The target, a dehydrogenase or one domain of it, has the sequence MSTDPRVALSVLISCLEEHLSAVAANRGARDASVSAAFLAVADSYEEYEDALYESYAEFLPLTVADEDDDDDPYDPDGLNDGGGN

The starting design, a 93-residue minibinder, reads SPAELERRARVRRLHAAAAGSLRIGVELALSYRRLFRAGLLSDFEITQYKQVSMFFLNRSSRLYRYARDESGDAEPYERMARVRAATEAILAQ

The two are predicted to dock like this:
């Protein structure tokens, strides 16, 4: 058990707050600031999900802005690996 | 046994989440290629497509790895790895 899930959660929350601040403050001059904040969220999300899995055998249901996941008609095997490789 | 049923159910949940994450990463890479070839992306948008696509590909890899480790079945992970490699080639240009 390498990371306490509570600590990892706290870091993720801070990174989300910084990302929102960077987006809100982005007046066209600081695209790099938004990009850096994105990466910090991505890294801290990964750390939290890993800690959650290692401690509790659970993980997050990451649903991209679409709450009807089971309505996705395009989830067949072999989409990109159709043997043309 | 109840513990084996719970493990199989968790592996199914891991596979579903991993497949969804893989699909999002792949679809973003395909959109990136189309828009990049048409000359429609700024430098910032190029960076964003690559970063977001890679986030979903990396998450898919982690979840398929967990499922492999719990189930002992490496095939879904190895199938995903082939799809990921093709997708990374798209993102690299």
């Amino acid at each position: 058990m390498s990371t306490d899930p509570r600590v990892a959660l706290s870091v993720l929350i801070s990174c989300l707050e910084e990302h929102l601040s960077a987006v809100a403050a982005n007046r066209g001059a600081r695209d790099a600031s938004v990009s850096a904040a994105f990466l910090a969220v991505a890294d801290s999300y990964e750390e939290y999900e890993d800690a959650l899995y290692e401690s509790y055998a659970e993980f997050l249901p990451l649903t991209v802005a679409d709450e009807d996941d089971d309505d996705d008609p395009y989830d067949p095997d072999g989409l990109n690996d159709g043997g043309g490789n | 046994s109840p513990a084996e049923l719970e493990r199989r159910a968790r592996v199914r949940r891991l596979h579903a989440a991993a497949a969804g994450s893989l699909r999002i990463g792949v679809e973003l890479a395909l959109s990136y290629r189309r828009l990049f070839r048409a000359g429609l992306l700024s430098d910032f948008e190029i960076t964003q497509y690559k970063q977001v696509s890679m986030f979903f590909l990396n998450r898919s890899s982690r979840l398929y790895r967990y499922a492999r480790d719990e189930s002992g079945d490496a095939e879904p992970y190895e199938r995903m790895a082939r799809v990921r490699a093709a997708t990374e080639a798209i993102l690299a240009q």

The site is a helical stretch of the target and the loop after it, where nonpolar and aromatic residues (F38, A42, Y45, Y53, F59, L62) lie beside the acidic E46, E49 and D50. The binder's second helix runs along this stretch, while its first reaches the loop. All structures and binding effects described here are inferred by computation, not observed in experiments. Each variant is made from, and compared with, the best design so far, called the parent.

The first swap is R62N. In the binder's second helix, R62 forms salt bridges with target E49 and D50 and rests against E46. Predicted binding worsens, and the variant has no reliable docked position. Asparagine is short and neutral, so it probably cannot replace a long positive side chain among these acids.

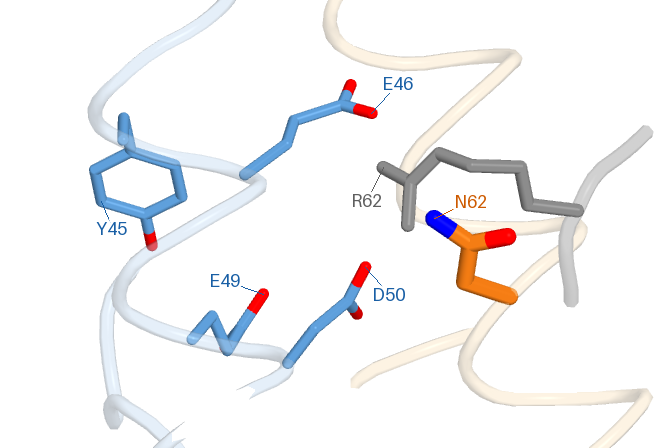
R62N near target E46, E49 and D50, with the old side chain gray, the new one orange and target residues blue. Dashes in these pictures mark polar contacts in a single prediction; the description keeps to bonds found in a majority of the models.

A17S changes a first-helix alanine that sits against target F59. This variant is predicted to bind more tightly than the parent. Serine keeps that contact and hydrogen bonds with target T63, including its backbone, while binder F56 also reaches T63. A small hydroxyl seems to anchor the loop without crowding it. S17 is carried forward.

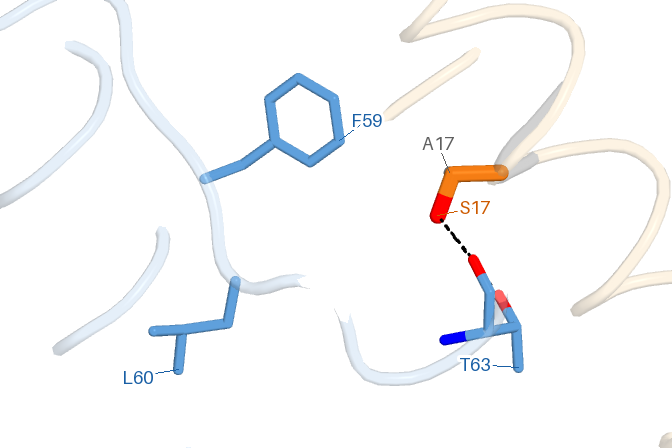
A17S with target F59, L60 and T63, the old binder laid onto the new pose.

Next come S17A, I24E and Y66R together. Binder S17 and I24 both touch target T63, and Y66 hydrogen bonds to target D50 while leaning on Y53. For this combination, computed binding is far lower, with no trustworthy pose. Undoing the serine probably costs something, but the blame cannot be divided among the swaps.

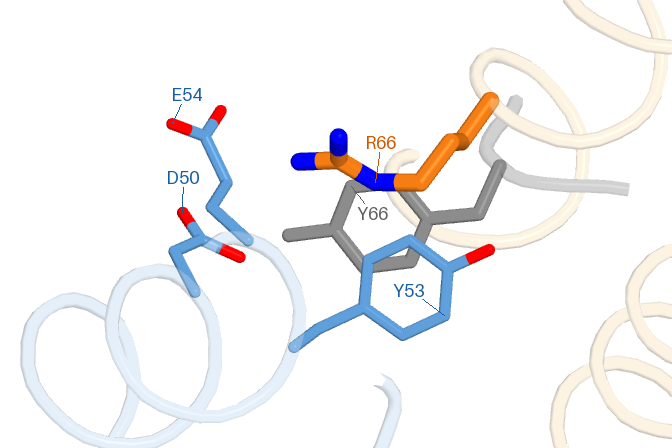
Y66R near target D50, Y53 and E54.

Another variant combines S17F, S21A and Q51L. Binder S17 holds target F59 and T63, S21 grazes T63, and Q51 hydrogen bonds to target S35 beside F38 and L39. In silico, this looks like a downgrade. F17 spreads over target F59, P61, T63 and A65, A21 still grazes T63, and L51 keeps the nonpolar contacts. The hydrogen bonds at 17 and 51 vanish, along with some contacts elsewhere, and the extra greasy surface apparently does not compensate.

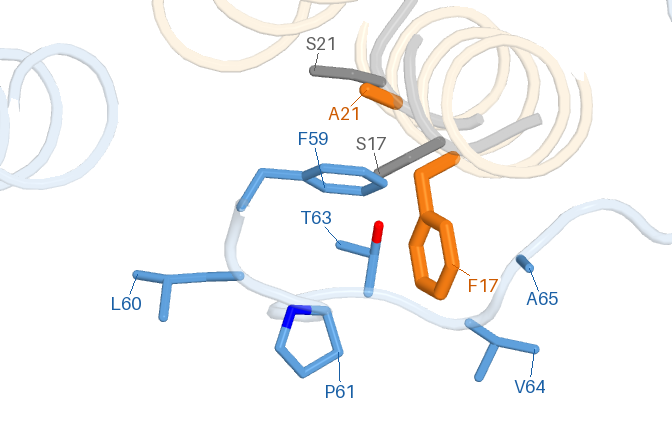
S17F and S21A beside target F59, P61, T63 and A65.

V52A and R59K both alter the second helix. Binder V52 touches target F38, while R59 pairs with target E49, lies against Y45 and L62, and hydrogen bonds to Y45, T63 and the L60 backbone. With both swaps in place, predicted binding falls sharply, and no dependable pose emerges. Lysine keeps the charge but lacks arginine's broad hydrogen-bonding head, and alanine offers less surface than valine. Either could matter.

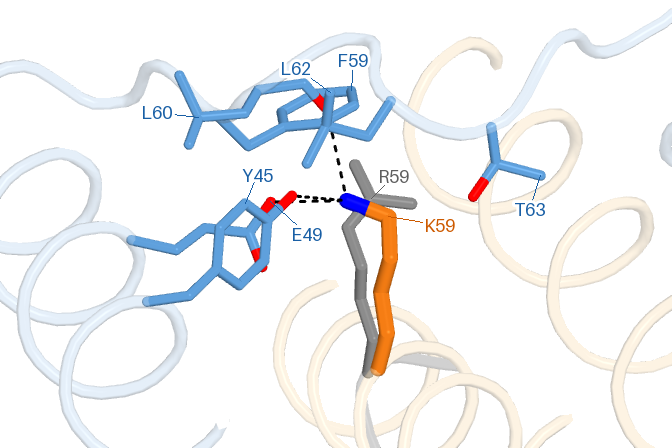
R59K among target Y45, E49, L60, L62 and T63.

F55I replaces the binder ring that lies on target A42, Y45 and L62. Modelled binding worsens, and the complex cannot be placed with confidence. Isoleucine is also hydrophobic, so the patch probably needs the reach and flat shape of the ring.

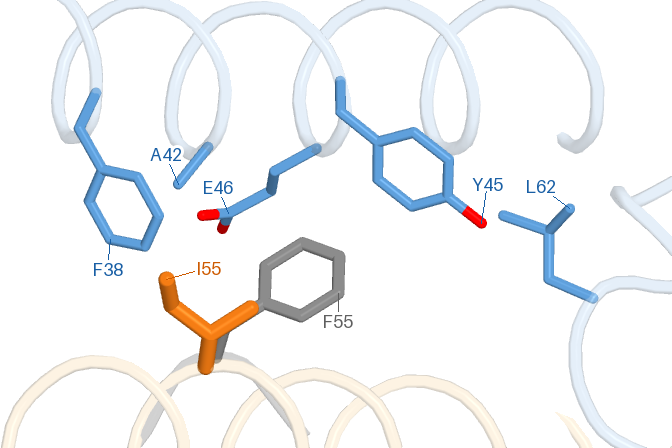
F55I near target A42, Y45 and L62.

The pair A16F and R82H changes a first-helix residue that brushes target A65 and a third-helix residue that rests on target P76. The variant is expected to bind less tightly than the parent, and its pose is uncertain. Crowding by the new phenylalanine or the histidine's shorter reach might explain this.

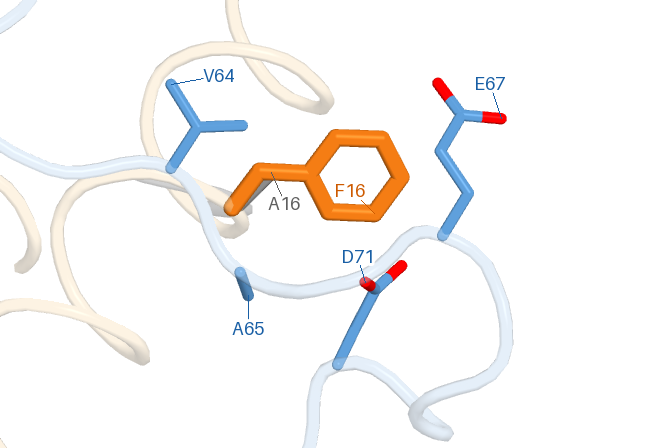
A16F near target V64, A65 and E67.

L28N alters a first-helix position with no lasting target contact. For this swap, predicted binding is higher. N28 makes no steady contact either, and binder F56 and R62 even lose their contact with target L62 and salt bridge to D50, respectively. The contacts do not explain the gain. N28 stays.

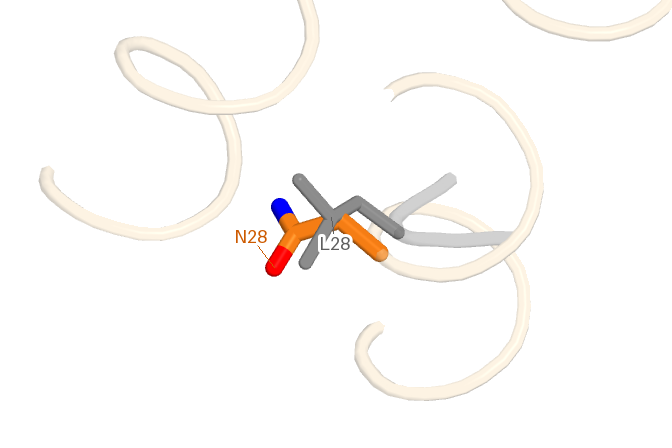
L28N, with no target residue close enough to draw.

I24E, Q48R and Y66F arrive together. Binder I24 rests on target T63, Q48 has no regular partner, and Y66 engages target D50 and Y53. Computationally, this looks like an upgrade. R48 now lies against target F38, E24 only skims T63, and F66 keeps Y53 but cannot hydrogen bond to D50. Elsewhere, binder Q51 gains a bond to the target S35 backbone and F55 reaches E46, while binder R13 loses its salt bridge to E58 and S17 loses a bond to T63. The added cover on F38 may help, though no swap is tested alone. All three enter the parent.

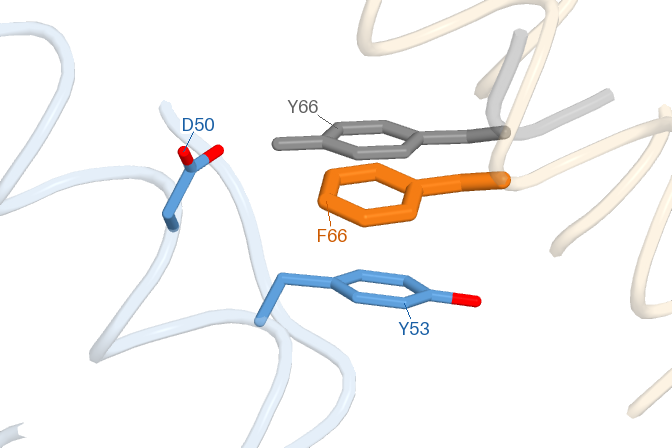
Y66F beside target D50 and Y53.

E70I changes the glutamate at the end of the binder's second helix, which hydrogen bonds to target Y53. With isoleucine there, computed binding falls steeply. I70 hardly reaches Y53, and a backbone bond between binder A16 and target A65 disappears, although binder L22 gains contact with P73. The tyrosine's hydroxyl likely needs a polar partner here.

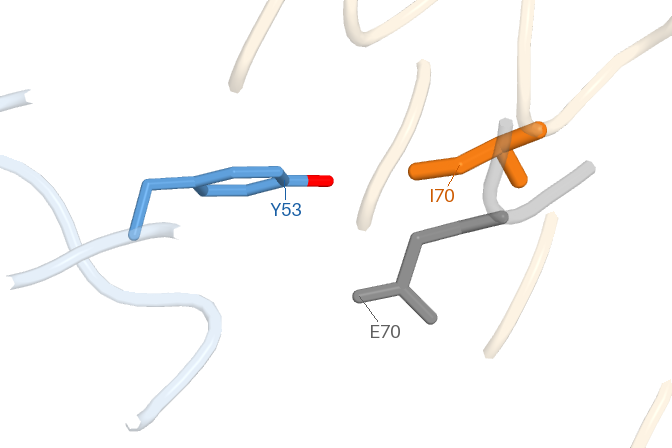
E70I beside target Y53.

The next variant pairs R37Y with F66Y. Binder R37 has no consistent target contact, and F66 lies on target Y53. Predicted binding improves. Y37 stays clear of the target, while Y66 recovers the hydrogen bond to D50. Binder S17 regains its bond to T63 and R62 pairs with target E46, though binder R23 and R33 lose links to target D69 and L79. The restored hydroxyl is a plausible cause, but Y37 may contribute indirectly. Both swaps are kept.

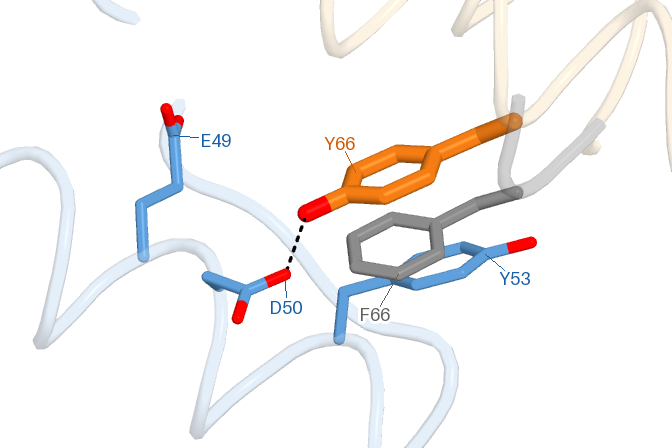
F66Y with target E49, D50 and Y53.

F55M, R59K and A86L are tried as a set. Binder F55 covers target A42, Y45, E46 and L62, R59 links target E49 to the loop at L60 and T63, and A86 touches target L79. This variant is modelled to bind far less tightly than the parent, with no credible pose. The result fits the earlier losses involving positions 55 and 59, without singling out any swap.

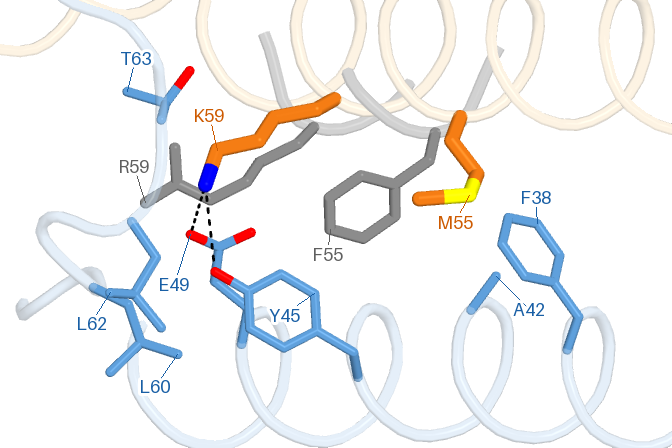
F55M and R59K near target A42, Y45, E49, L62 and T63.

E70D shortens the binder acid that hydrogen bonds to target Y53. For this swap, expected binding is about steady. D70 keeps the bond, and binder R10 also touches Y53. Set beside E70I, this suggests that the acceptor group matters more than its exact reach. The parent retains E70.

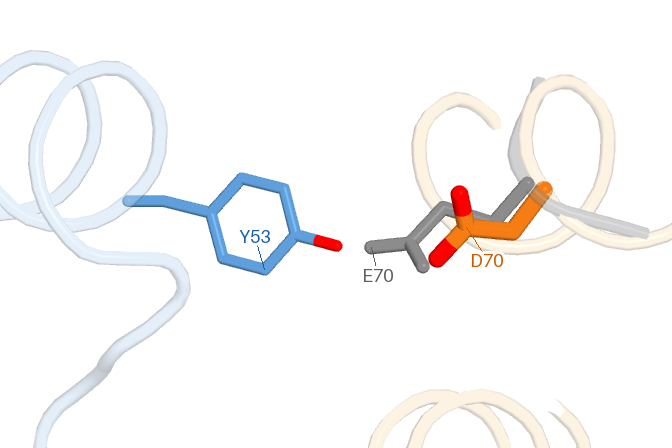
E70D beside target Y53.

A19T changes a first-helix alanine without a stable target contact. In the model, it looks like a wash. T19 touches target A65, and binder R23 and R33 recover their links to target D69 and L79. These peripheral contacts seem to add little, and the swap is not kept.

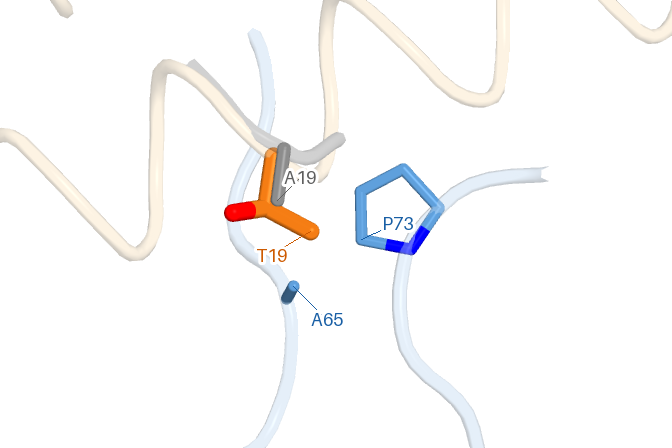
A19T near target A65 and P73.

E27Y comes with Y66G. Binder E27 just brushes target Y74, whereas Y66 holds target D50 and Y53. With these swaps, predicted binding drops a long way, and no pose is convincing. Glycine removes the whole side chain and tends to loosen helices, making it the likelier culprit, though Y27 may share the blame.

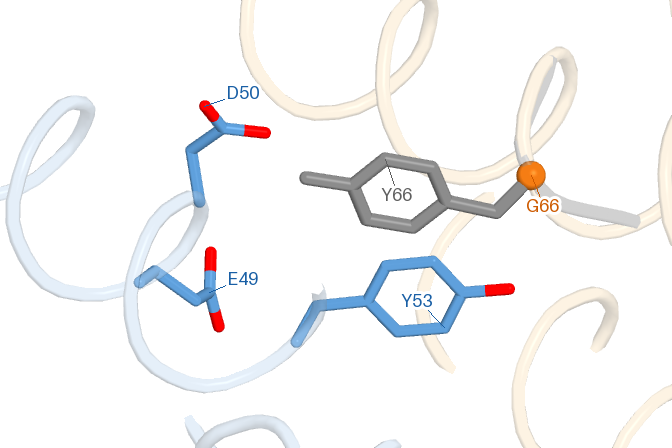
Y66G near target D50 and Y53, the variant laid onto the parent's pose.

R79N replaces a third-helix arginine of the binder that forms a salt bridge with target D72 and lies against P73. Computed binding worsens greatly. N79 has no steady contact, and distant contacts shift too, with binder L14 leaving target Y53 and Q51 losing the S35 backbone. The arginine probably pins the target's acidic tail and helps seat the whole binder.

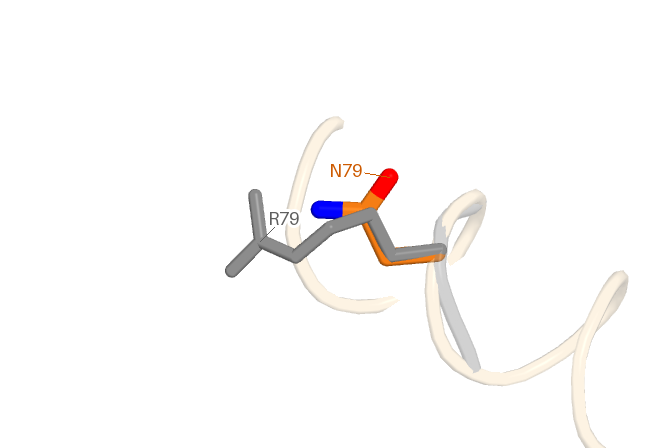
R79N, the old binder laid onto the new pose, with no target residue close enough to draw.

Y66H puts a smaller ring where binder Y66 meets target D50 and Y53. The variant is predicted to bind less tightly than the parent. Histidine keeps both the hydrogen bond and the ring contact, so the contacts alone do not account for the loss. Tyrosine's larger surface may simply fit better.

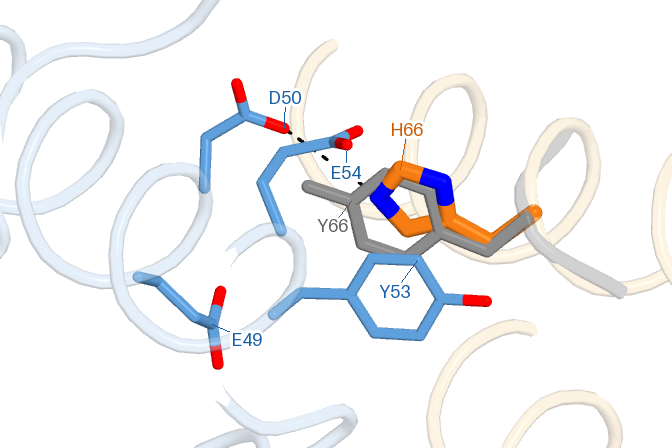
Y66H with target D50 and Y53.

R10M, S42D and F55R are made together. Binder R10 touches target A57, S42 sits in a loop with no steady partner, and F55 covers the patch around target A42, Y45 and L62. For this set, modelled binding is far lower, and the pose is unreliable. A charge on that largely nonpolar patch is a likely cost, although the other swaps cannot be excluded.

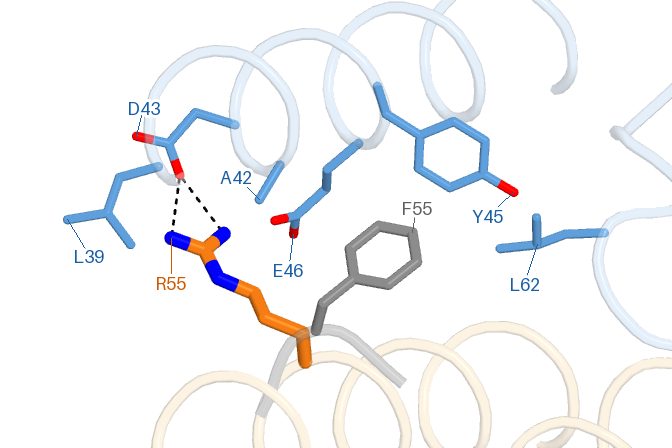
F55R near target A42, Y45, E46 and L62.

The best design overall is the R37Y and F66Y variant, which differs from the start by A17S, I24E, L28N, R37Y and Q48R. It is predicted to bind far better than the starting design, with a confidently modelled interface.

Its sequence is SPAELERRARVRRLHASAAGSLREGVENALSYRRLFYAGLLSDFEITRYKQVSMFFLNRSSRLYRYARDESGDAEPYERMARVRAATEAILAQ

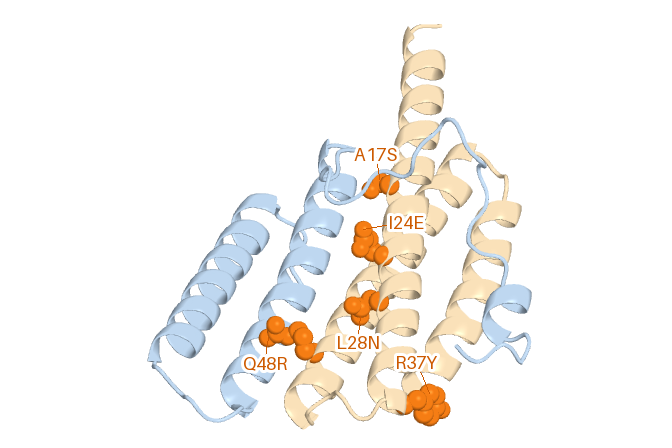
The final complex, with the target pale blue, the binder pale orange and side chains that differ from the start as orange spheres.

The predictions favor a binder that combines a well-fitted nonpolar center with positive charges facing the target's acids. On the second helix, they favor phenylalanine at 55 over target A42, Y45 and L62, arginine at 62 against target E46 and E49, tyrosine at 66 for target D50 and Y53, and either acid at 70 for Y53. Binder R59 ties target E49 to the loop, and R48, Q51 and V52 cover target F38, though none of these is tested alone. On the flanking helices, the predictions favor a small hydroxyl at 17 for target T63 and arginine at 79 for target D72.

They argue against short neutral residues at 62 or 79, losing the ring at 55, histidine at 66 and a nonpolar residue at 70. Lysine at 59 and a bulky residue at 17 are also suspect, on evidence from combined swaps only.